# Designing an antibody Fv against Helicobacter pylori HsdS

The target was the HsdS protein of Helicobacter pylori: MSEWQTFCLKDLGKIVGGATPPTNNPKNYGNKIAWITPKDLSTLQGRYIKKGSRSISRLGFKSCSCALLPKHAILFSSRAPIGYVAIAKKRLCTNQGFKSIIPNKKIYFEFLYYLLKYHKDNISNIGGGTTFKKFQGLL

The starting Fv, with its heavy chain (HC) and light chain (LC) each numbered sequentially, was: VH: EVKLVESGEGLVKPGGSLKLSCAASGFDYLVLLMSWVRQTPEKRLDWVAYIKTSDMSKYYADTVKGRFTISRDNARNTLYLQMSSLKSEDTAMYYCTRRIYTPKTGLREVWGTGTTVTVSS VL: DIVMTQSQKFMSTSVGDRVSVTCKASQNVNKYVAWYQQKSGQSPKVVIYSASTRQSGVPDRFTGSGSGTDFTLTISNVQSEDLAEYFCHQRYSSSRTFGGGTKLEIK

Predicted starting complex, target first:
């Protein structure tokens, strides 16, 4: 569409990766911090997620490079498979299979969710500098 | 299929208030714009208010600014128009509209069937 | 406000003909013009947006053209179902305005 413009994912918010606590220490896992994997999104009904099949402990969170995503961050699976999208219902973190976005104040989080959902194929081809078409000219 | 259904029709005296609702069917599509547009008895189309869904900014026609409020309830997939200080020139058929996008259909604009507001003493 | 003028209030044509509906903006609106069709007893529907892009499901006999201030909706091979009123609409400014309409009659 001629009124669409390209922009990088970095222009929409802060990009946050995830991590996996060492699995050989069961104390890293528990019931404290919701921790999402792409498998948790594969069966998700609707657009919001608040927990996965496993949670991690505070020890597990500190044992790896996890970042805590705020409510309304957009989870985007970046591998195995690429393209699952969900909205954080509460504070949570993810494994390394995600490239999630904390929206900046200029974009509404549900709009960002649908933008990613309908342009996921374009996202997979861009590596670190993800490009979207901008919808502004169609309003 | 996307459908919009307005409600809240009424006959009100000048200075009165009325709230219109627009329920949308549940959908899996990108909403770009949510609007209210009215058609006067003379068939003139006037935009009234809209929400840009990218950032939820709200816009009003000068003729309704300060008297009408557009809002939404995302959980109920419903758009509202709160009207106050109504004037005879607000008499019209009120339509809600959405501009939407899906990869399959591209850009589309969907209109409801309309709801009537009559302002008369 | 940007005034959208449709100088032809009524137009008559015959099935199979070609008809053009014109719209003039009071200032430059780039390509941010849409065309609406309204059949009797129905709500308006978009047929063209961005001056020349057809909405999905609109027959290719409908074409839009123009930029800046002068815009045209052309209907080739007019059909009886094209009996309607046609409105132009600018989306250039936040204060969006419609033309006064052109009623198309089919002989």
């Amino acid at each position: 569409m001629s009124e669409w413009q390209t922009f990088c994912l970095k222009d929409l918010g802060k990009i946050v990766g995830g991590a996996t606590p060492p699995t050989n220490n069961p104390k890293n896992y528990g019931n404290k911090i919701a921790w999402i994997t792409p498998k948790d999104l594969s069966t998700l009904q609707g657009r919001y997620i608040k927990k996965g099949s496993r949670s991690i402990s505070r020890l597990g969170f500190k044992s790896c490079s996890c970042a805590l995503l705020p409510k309304h961050a957009i989870l985007f699976s970046s591998r195995a498979p690429i393209g699952y999208v969900a909205i954080a219902k509460k504070r949570l973190c993810t494994n390394q299979g995600f490239k999630s976005i904390i929206p900046n104040k200029k974009i509404y989080f549900e709009f960002l969710y649908y933008l990613l959902k309908y342009h996921k194929d374009n996202i997979s081809n861009i590596g670190g500098g993800t490009t979207f078409k901008k919808f502004q000219g169609l309003l | 299929e996307v459908k919009l259904v307005e409600s809240g029709e009424g006959l009100v005296k000048p200075g009165g208030s009325l709230k219109l609702s627009c329920a949308a069917s549940g959908f899996d599509y990108l909403v770009l714009l949510m609007s209210w547009v009215r058609q006067t008895p003379e068939k003139r189309l006037d935009w009234v208010a809209y929400i840009k869904t990218s950032d939820m900014s709200k816009y009003y026609a000068d003729t309704v600014k300060g008297r009408f409020t557009i809002s939404r309830d995302n959980a109920r997939n419903t758009l509202y128009l709160q009207m106050s200080s109504l004037k005879s020139e607000d008499t019209a058929m009120y339509y809600c509209t959405r501009r939407i996008y899906t990869p399959k259909t591209g850009l589309r604009e969907v209109w409801g069937t309309g709801t009537t507001v009559t302002v008369s003493s | 406000d940007i005034v959208m003028t449709q100088s032809q209030k009524f137009m008559s044509t015959s099935v199979g003909d070609r008809v053009s509906v014109t719209c003039k903006a009071s200032q430059n609106v780039n390509k941010y013009v849409a065309w609406y069709q309204q059949k009797s007893g129905q709500s308006p529907k978009v047929v063209i947006y961005s001056a020349s892009t057809r909405q999905s499901g609109v027959p290719d006999r409908f074409t839009g053209s123009g930029s800046g201030t002068d815009f045209t909706l052309t209907i080739s091979n007019v059909q009886s179902e094209d009996l309607a009123e046609y409105f132009c609409h600018q989306r250039y400014s936040s204060s969006r305005t419609f033309g006064g309409g052109t009623k198309l009659e089919i002989k």

Every structure and binding outcome here came from prediction, and none was measured.

## The heavy-chain loops and the target's aromatic residues

We began with HC K52S+S54T+M56G, all in CDR-H2. HC K52 had no stable contact, HC S54 lay against target F111 and shared a backbone hydrogen bond with target Y108, and HC M56 leaned on that same tyrosine. Computed binding went down sharply from the starting design, our parent sequence. The variant could not be placed reliably on the target, so its contacts offered no explanation.

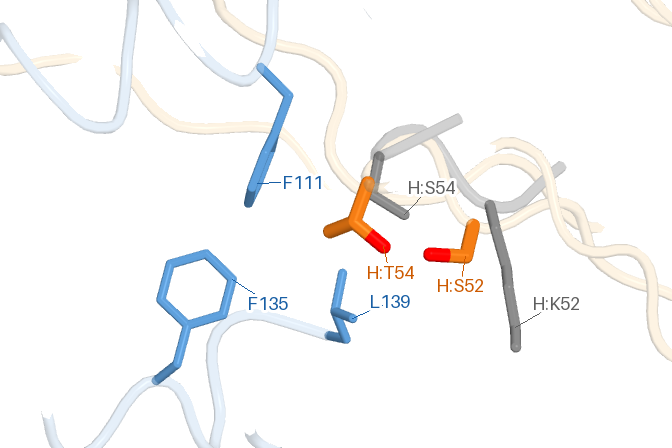
HC S54T and K52S near target F111, F135 and L139, with old side chains gray, new ones orange and target residues blue. Only one of the repeated predictions is pictured each time, with dashes for its possible hydrogen bonds; a bond that most other predictions lack is treated as absent in the text.

Next came HC K52F+D55L+R99S. HC K52 had no regular partner, HC D55 grazed target K106 and Y108, and HC R99, in CDR-H3, hydrogen-bonded to the backbone of target L139. This variant badly underperformed in silico and had no dependable pose. Serine may have been too short to replace arginine's bond.

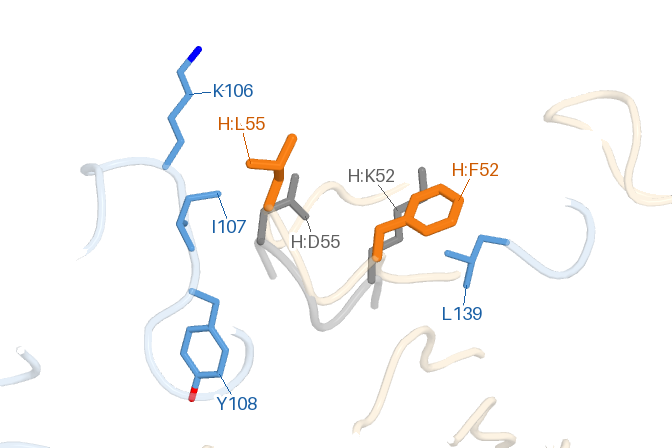
HC D55L and K52F beside target K106, I107, Y108 and L139.

HC L30F+S54H+M56Y put rings at three contact positions. HC L30, in CDR-H1, nestled among target F111, Y114, Y118 and F135, while HC S54 and M56 met target Y108. Computed binding went down, and the placement became uncertain. Crowding among the target's own rings was one possible cause.

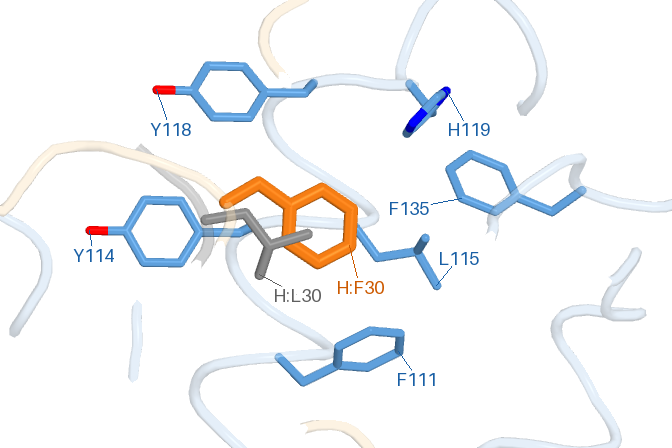
HC L30F among target F111, Y114, Y118 and F135.

HC D28T+L30P+L33F changed that leucine and two neighbors. HC D28 formed a salt bridge with target K117 and hydrogen-bonded to target Y118, and HC L33 brushed target L139. The result was a steep fall in computed binding, with no credible pose. Threonine lacks the charge for a salt bridge and proline constrains a loop, so either could have contributed.

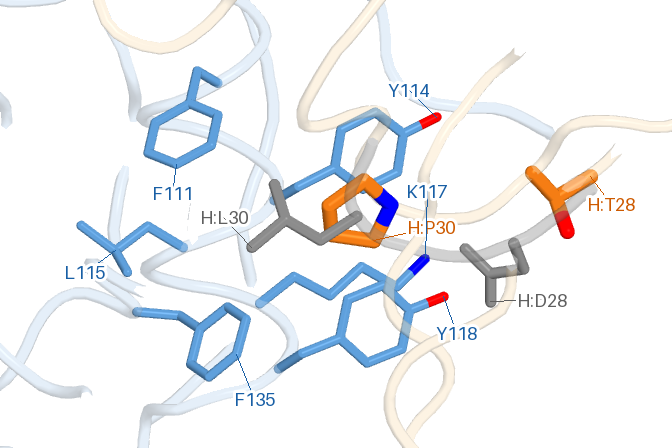
HC L30P and D28T with target F111, Y114, K117 and Y118.

In HC Y29E+M34A+S54T, the serine bonded to target Y108 changed along with HC Y29, which skimmed target Y114 and Y118, and HC M34, which had no lasting contact. The variant underperformed in silico. HC T54 kept serine's contacts, but framework residue HC R72 lost its hydrogen bond and packing with target Y108. Perhaps shrinking HC M34, a typically buried residue, shifted the loops.

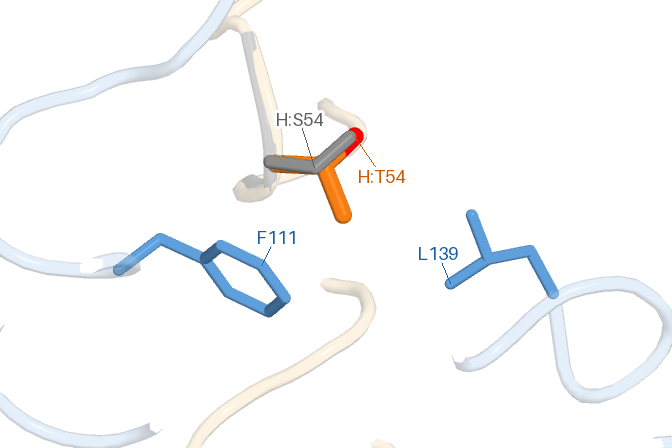
HC S54T near target F111 and L139.

HC L33V+M56W was paired with LC R91L, in CDR-L3. HC L33 and LC R91 lightly touched the target's terminal leucine, L139, and HC M56 rested on target Y108. Computed binding dropped a long way. No reliable complex emerged, leaving the tryptophan's bulk and the lost charge as untested explanations.

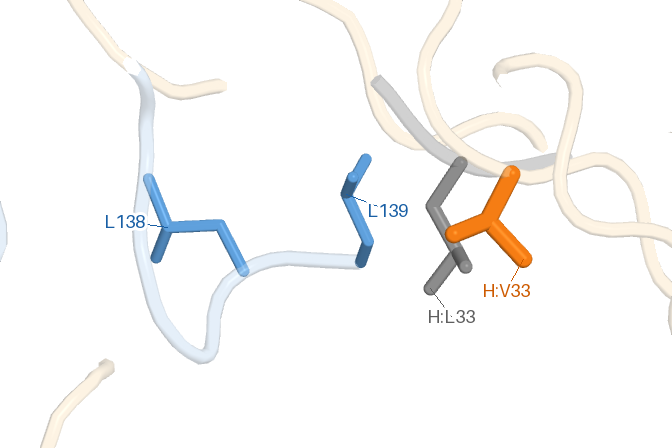
HC L33V beside target L138 and L139.

Then came HC L32K+S54G+D55Y. HC L32 sat against target F111, F135 and L139, while HC S54 and D55 lay by target Y108. This variant underperformed in silico by a wide margin, without a settled pose. Burying a lysine among nonpolar side chains is costly, which plausibly played a part.

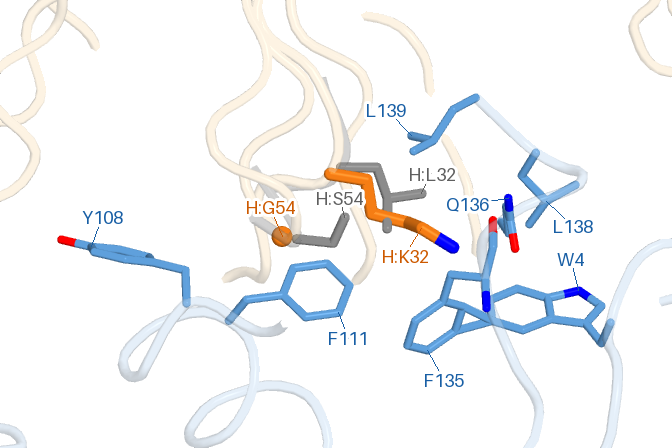
HC L32K and S54G, laid onto the parent sequence's pose, near target Y108, F111, F135 and L139.

HC Y29M+L30T+R99D altered the tyrosine at the edge of the target's aromatic cluster, the leucine within it, and the arginine bonded to target L139. Computed binding went down heavily, and no trustworthy placement remained. Threonine offers less nonpolar surface, and aspartate cannot donate arginine's hydrogen bond; both may have mattered.

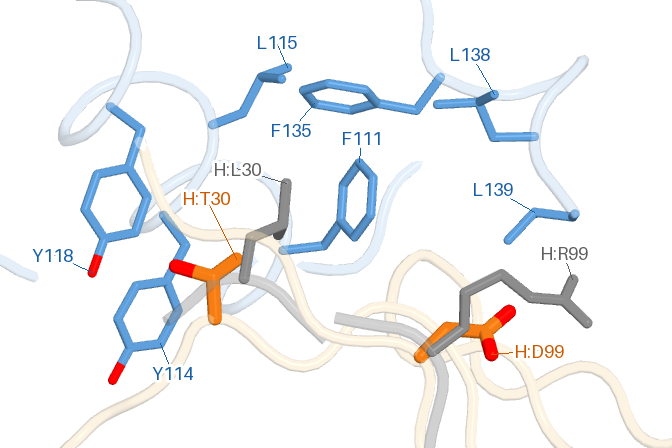
HC L30T and R99D, overlaid on the parent sequence's pose, with target F111, Y114, Y118 and L139.

HC L30I+S54V+Y101V introduced side chains that branch next to the backbone. HC L30 and S54 both touched target F111, and HC Y101, in CDR-H3, lay against target W4. In silico, the variant greatly underperformed. Its pose was unresolved, so a poor fit of the branched shapes remained a guess.

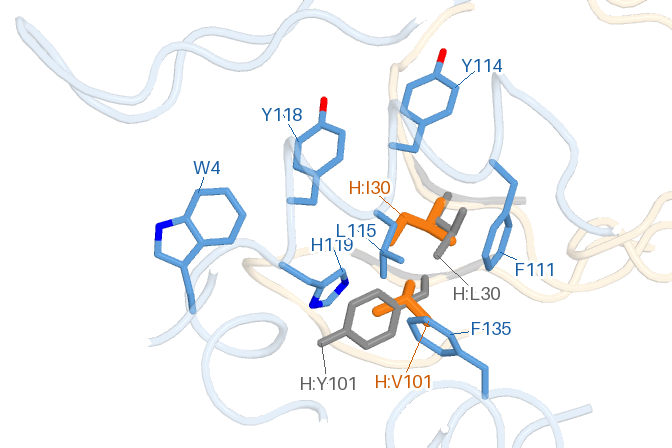
HC L30I and Y101V near target W4, F111, Y114 and Y118.

With HC L30M+S54T+M56G, the leucine in the aromatic cluster became a flexible methionine, and both CDR-H2 residues holding target Y108 changed. Computed binding fell steeply, with no convincing pose. Glycine has no side chain to cover that tyrosine, a possible cost that was not isolated.

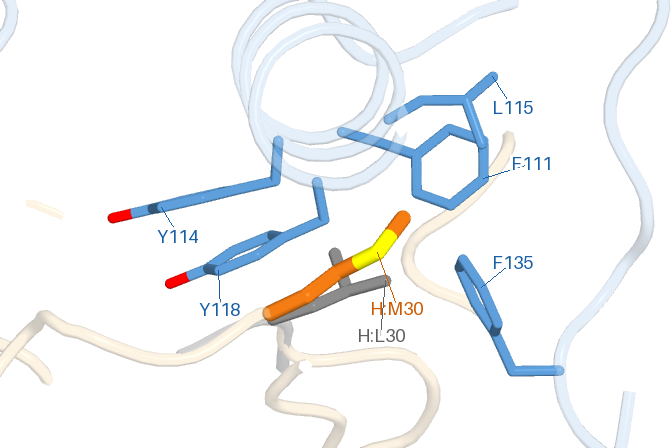
HC L30M among target F111, Y114, Y118 and F135.

## CDR-H1, CDR-H2 and the light-chain edge

HC S54R+G106N came with LC S50D. HC S54 touched target Y108 and F111, HC G106 had no consistent partner, and LC S50, in CDR-L2, hydrogen-bonded to target E3. Computed binding was essentially unchanged, and the parent sequence stayed. HC R54 preserved the backbone bond and packing, while LC D50 lost target E3, as like charges might. Apparently HC position 54 had room for a long side chain.

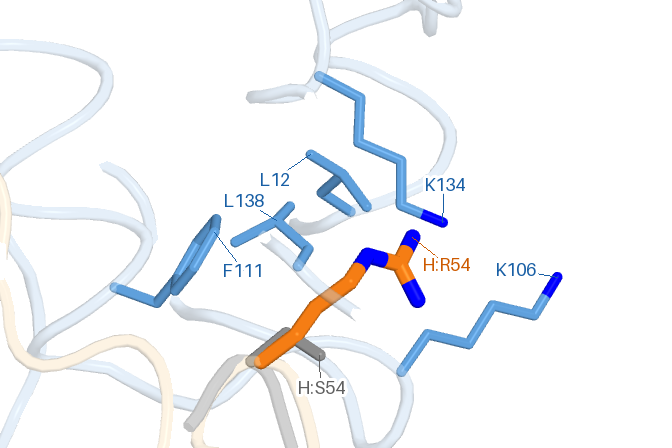
HC S54R near target L12, K106, F111 and K134.

HC D28T+L30V with LC Y49F changed the aspartate paired with target K117, the leucine among the aromatics, and a framework tyrosine without a stable contact. The variant underperformed severely in silico and could not be positioned with confidence. Every replacement of HC L30 had now lost the pose, suggesting a need for leucine's shape, though none came alone.

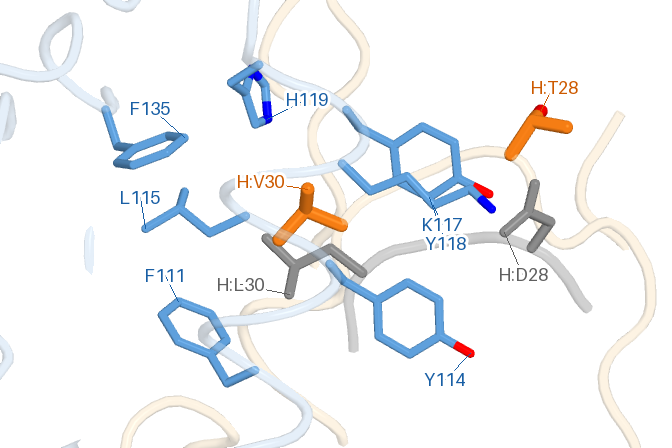
HC L30V and D28T beside target F111, Y114, K117 and Y118.

HC Y29R+S54F was combined with LC S50F. HC Y29 only skimmed target Y114 and Y118, HC S54 met target Y108 and F111, and LC S50 bonded to target E3. Computed binding went up sharply, and this became the parent sequence.

HC F54 kept the backbone bond to target Y108 and spread across target F7, I107, F111 and K134. HC R29 made a backbone hydrogen bond with target Y114, and LC F50 rested on target E3. Elsewhere, HC D28 switched its salt bridge from target K117 to R47, HC L30 gained a backbone bond to target Y118, and HC L32 left target L139. The ring at HC 54 probably filled a largely nonpolar hollow, although the three substitutions shared the credit.

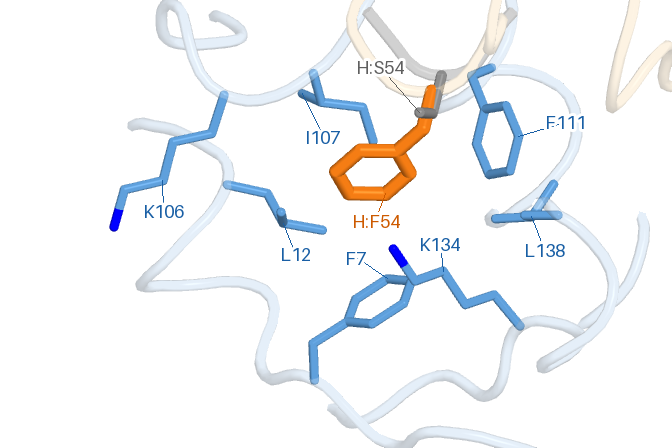
HC S54F among target F7, L12, I107, F111 and K134.

On that background came HC L32V with LC N30I+Y32R. HC L32 now contacted target F111, F135 and L138; in CDR-L1, LC N30 lay on target M1 and LC Y32 hydrogen-bonded to target Q136. The variant outperformed the parent sequence in silico and replaced it. HC V32 retained target F111 and L138, both new LC residues only grazed their partners, and HC L107 gained packing against target L138. The smaller valine may have let CDR-H3 settle closer, but the contacts explained the gain only in part.

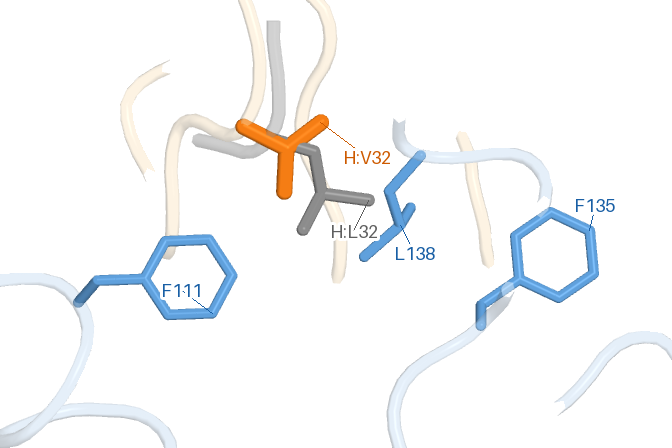
HC L32V beside target F111, F135 and L138.

## CDR-H2, CDR-H3 and the target's C-terminal leucines

HC T53S+F54K+R99T came next. HC T53 brushed target Y108 and F111, HC F54 occupied the hollow by target F7 and I107, and HC R99 by now only skimmed target L138 and L139. Computed binding went far down. HC K54 held the backbone bond and touched target F111 and L139, but lost target F7, I107 and K134. HC S53 behaved like threonine, and HC T99 made no lasting contact. Hydrogen bonds from HC Y101 to target Y118 and from LC R96 to target L139 also vanished. Losing the ring's packing was a likely contributor.

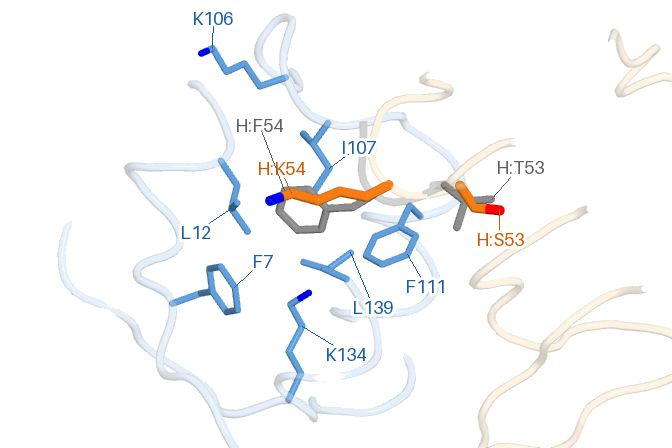
HC F54K and T53S near target F7, I107, F111 and L139.

HC R29Y+T53G+L107Y restored the original tyrosine in place of the arginine bonded to target Y114, removed the side chain brushing target Y108 and F111, and enlarged the CDR-H3 leucine lying on target F135 and L138. Computed binding went up, giving a new parent sequence.

HC Y29 kept the backbone bond, which therefore did not require arginine. HC G53 stayed peripheral, and HC Y107 held target L138. New packing joined LC Y49, F50 and R91 to target L138, G137 and L139, respectively. Meanwhile, HC D28 lost target R47, and target Y118 lost its packing with HC L30 and its backbone bond with HC Y101. Closer LC contact with the target's tail may have outweighed those losses.

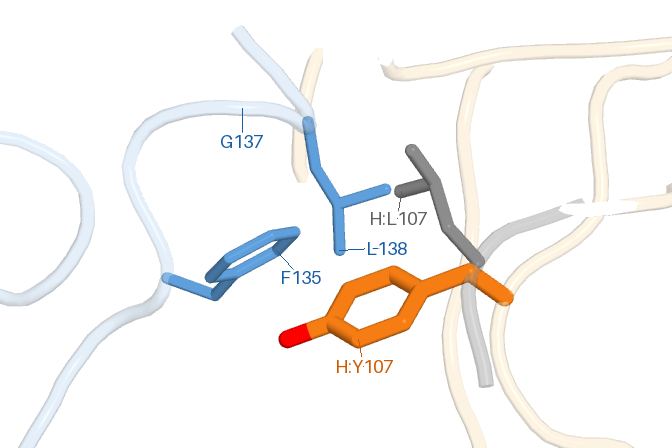
HC L107Y beside target F135, G137 and L138.

HC G53S+D55N with LC R32K changed residues that made only glancing contact: HC G53 with target Y108 and F111, HC D55 with target K105 through Y108, and LC R32 with target Q136. It underperformed in silico and was set aside. The HC contacts looked the same, and LC K32 lost its faint touch. That explained little, though removing a negative charge near target K105 and K106 could have cost some attraction.

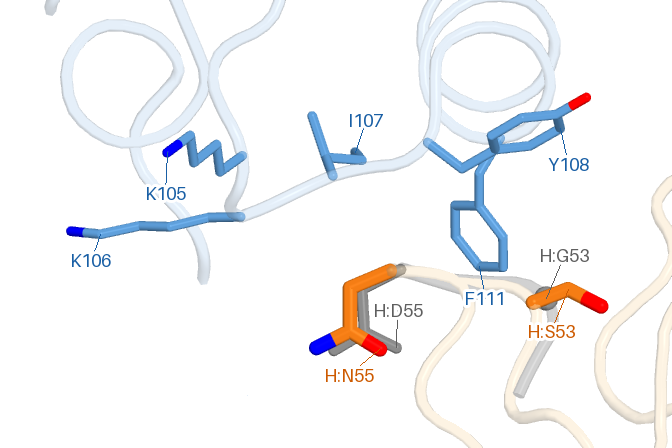
HC D55N and G53S near target K105, K106, Y108 and F111.

## The interface as a whole

The best design carried HC L32V+T53G+S54F+L107Y and LC N30I+Y32R+S50F. It far outperformed the starting Fv in silico, with a confidently predicted interface.

Its sequence was: VH: EVKLVESGEGLVKPGGSLKLSCAASGFDYLVVLMSWVRQTPEKRLDWVAYIKGFDMSKYYADTVKGRFTISRDNARNTLYLQMSSLKSEDTAMYYCTRRIYTPKTGYREVWGTGTTVTVSS VL: DIVMTQSQKFMSTSVGDRVSVTCKASQNVIKRVAWYQQKSGQSPKVVIYFASTRQSGVPDRFTGSGSGTDFTLTISNVQSEDLAEYFCHQRYSSSRTFGGGTKLEIK

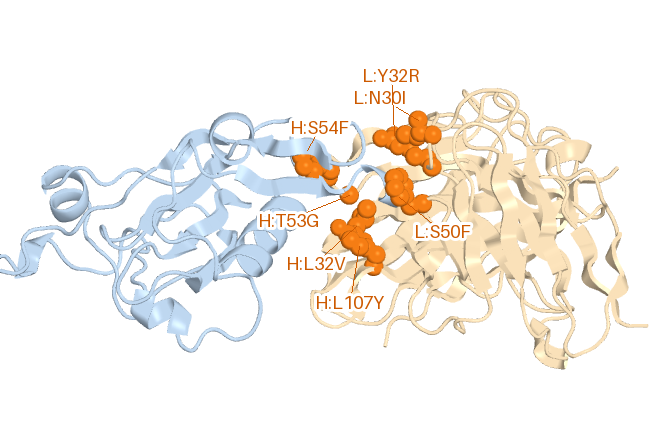
The whole final complex, with the target pale blue, the binder pale orange and side chains that differ from the start as orange spheres.

So what did this target want? The predictions favored nonpolar packing around target F111: leucine at HC 30, a compact hydrophobic residue at HC 32, and phenylalanine at HC 54, reaching target F7 and I107 while its backbone bonded to target Y108. HC M56 and R72 also held that tyrosine, and HC Y101 and P103 covered target Y118. Polar support came from aspartate at HC 28, facing target K117 and Y114, and asparagine at HC 74, facing target E110.

At the target's tail, the predictions favored aromatic side chains at HC 107, LC 49 and LC 50, with arginines at HC 99 and LC 96 bonding to the backbone of target L138 and L139. They disfavored variants that replaced HC D28, L30, M56 or R99, put lysine at HC 32 or 54, or removed the charge at HC 55. Because substitutions always came in groups, each preference remained an inference from computed binding.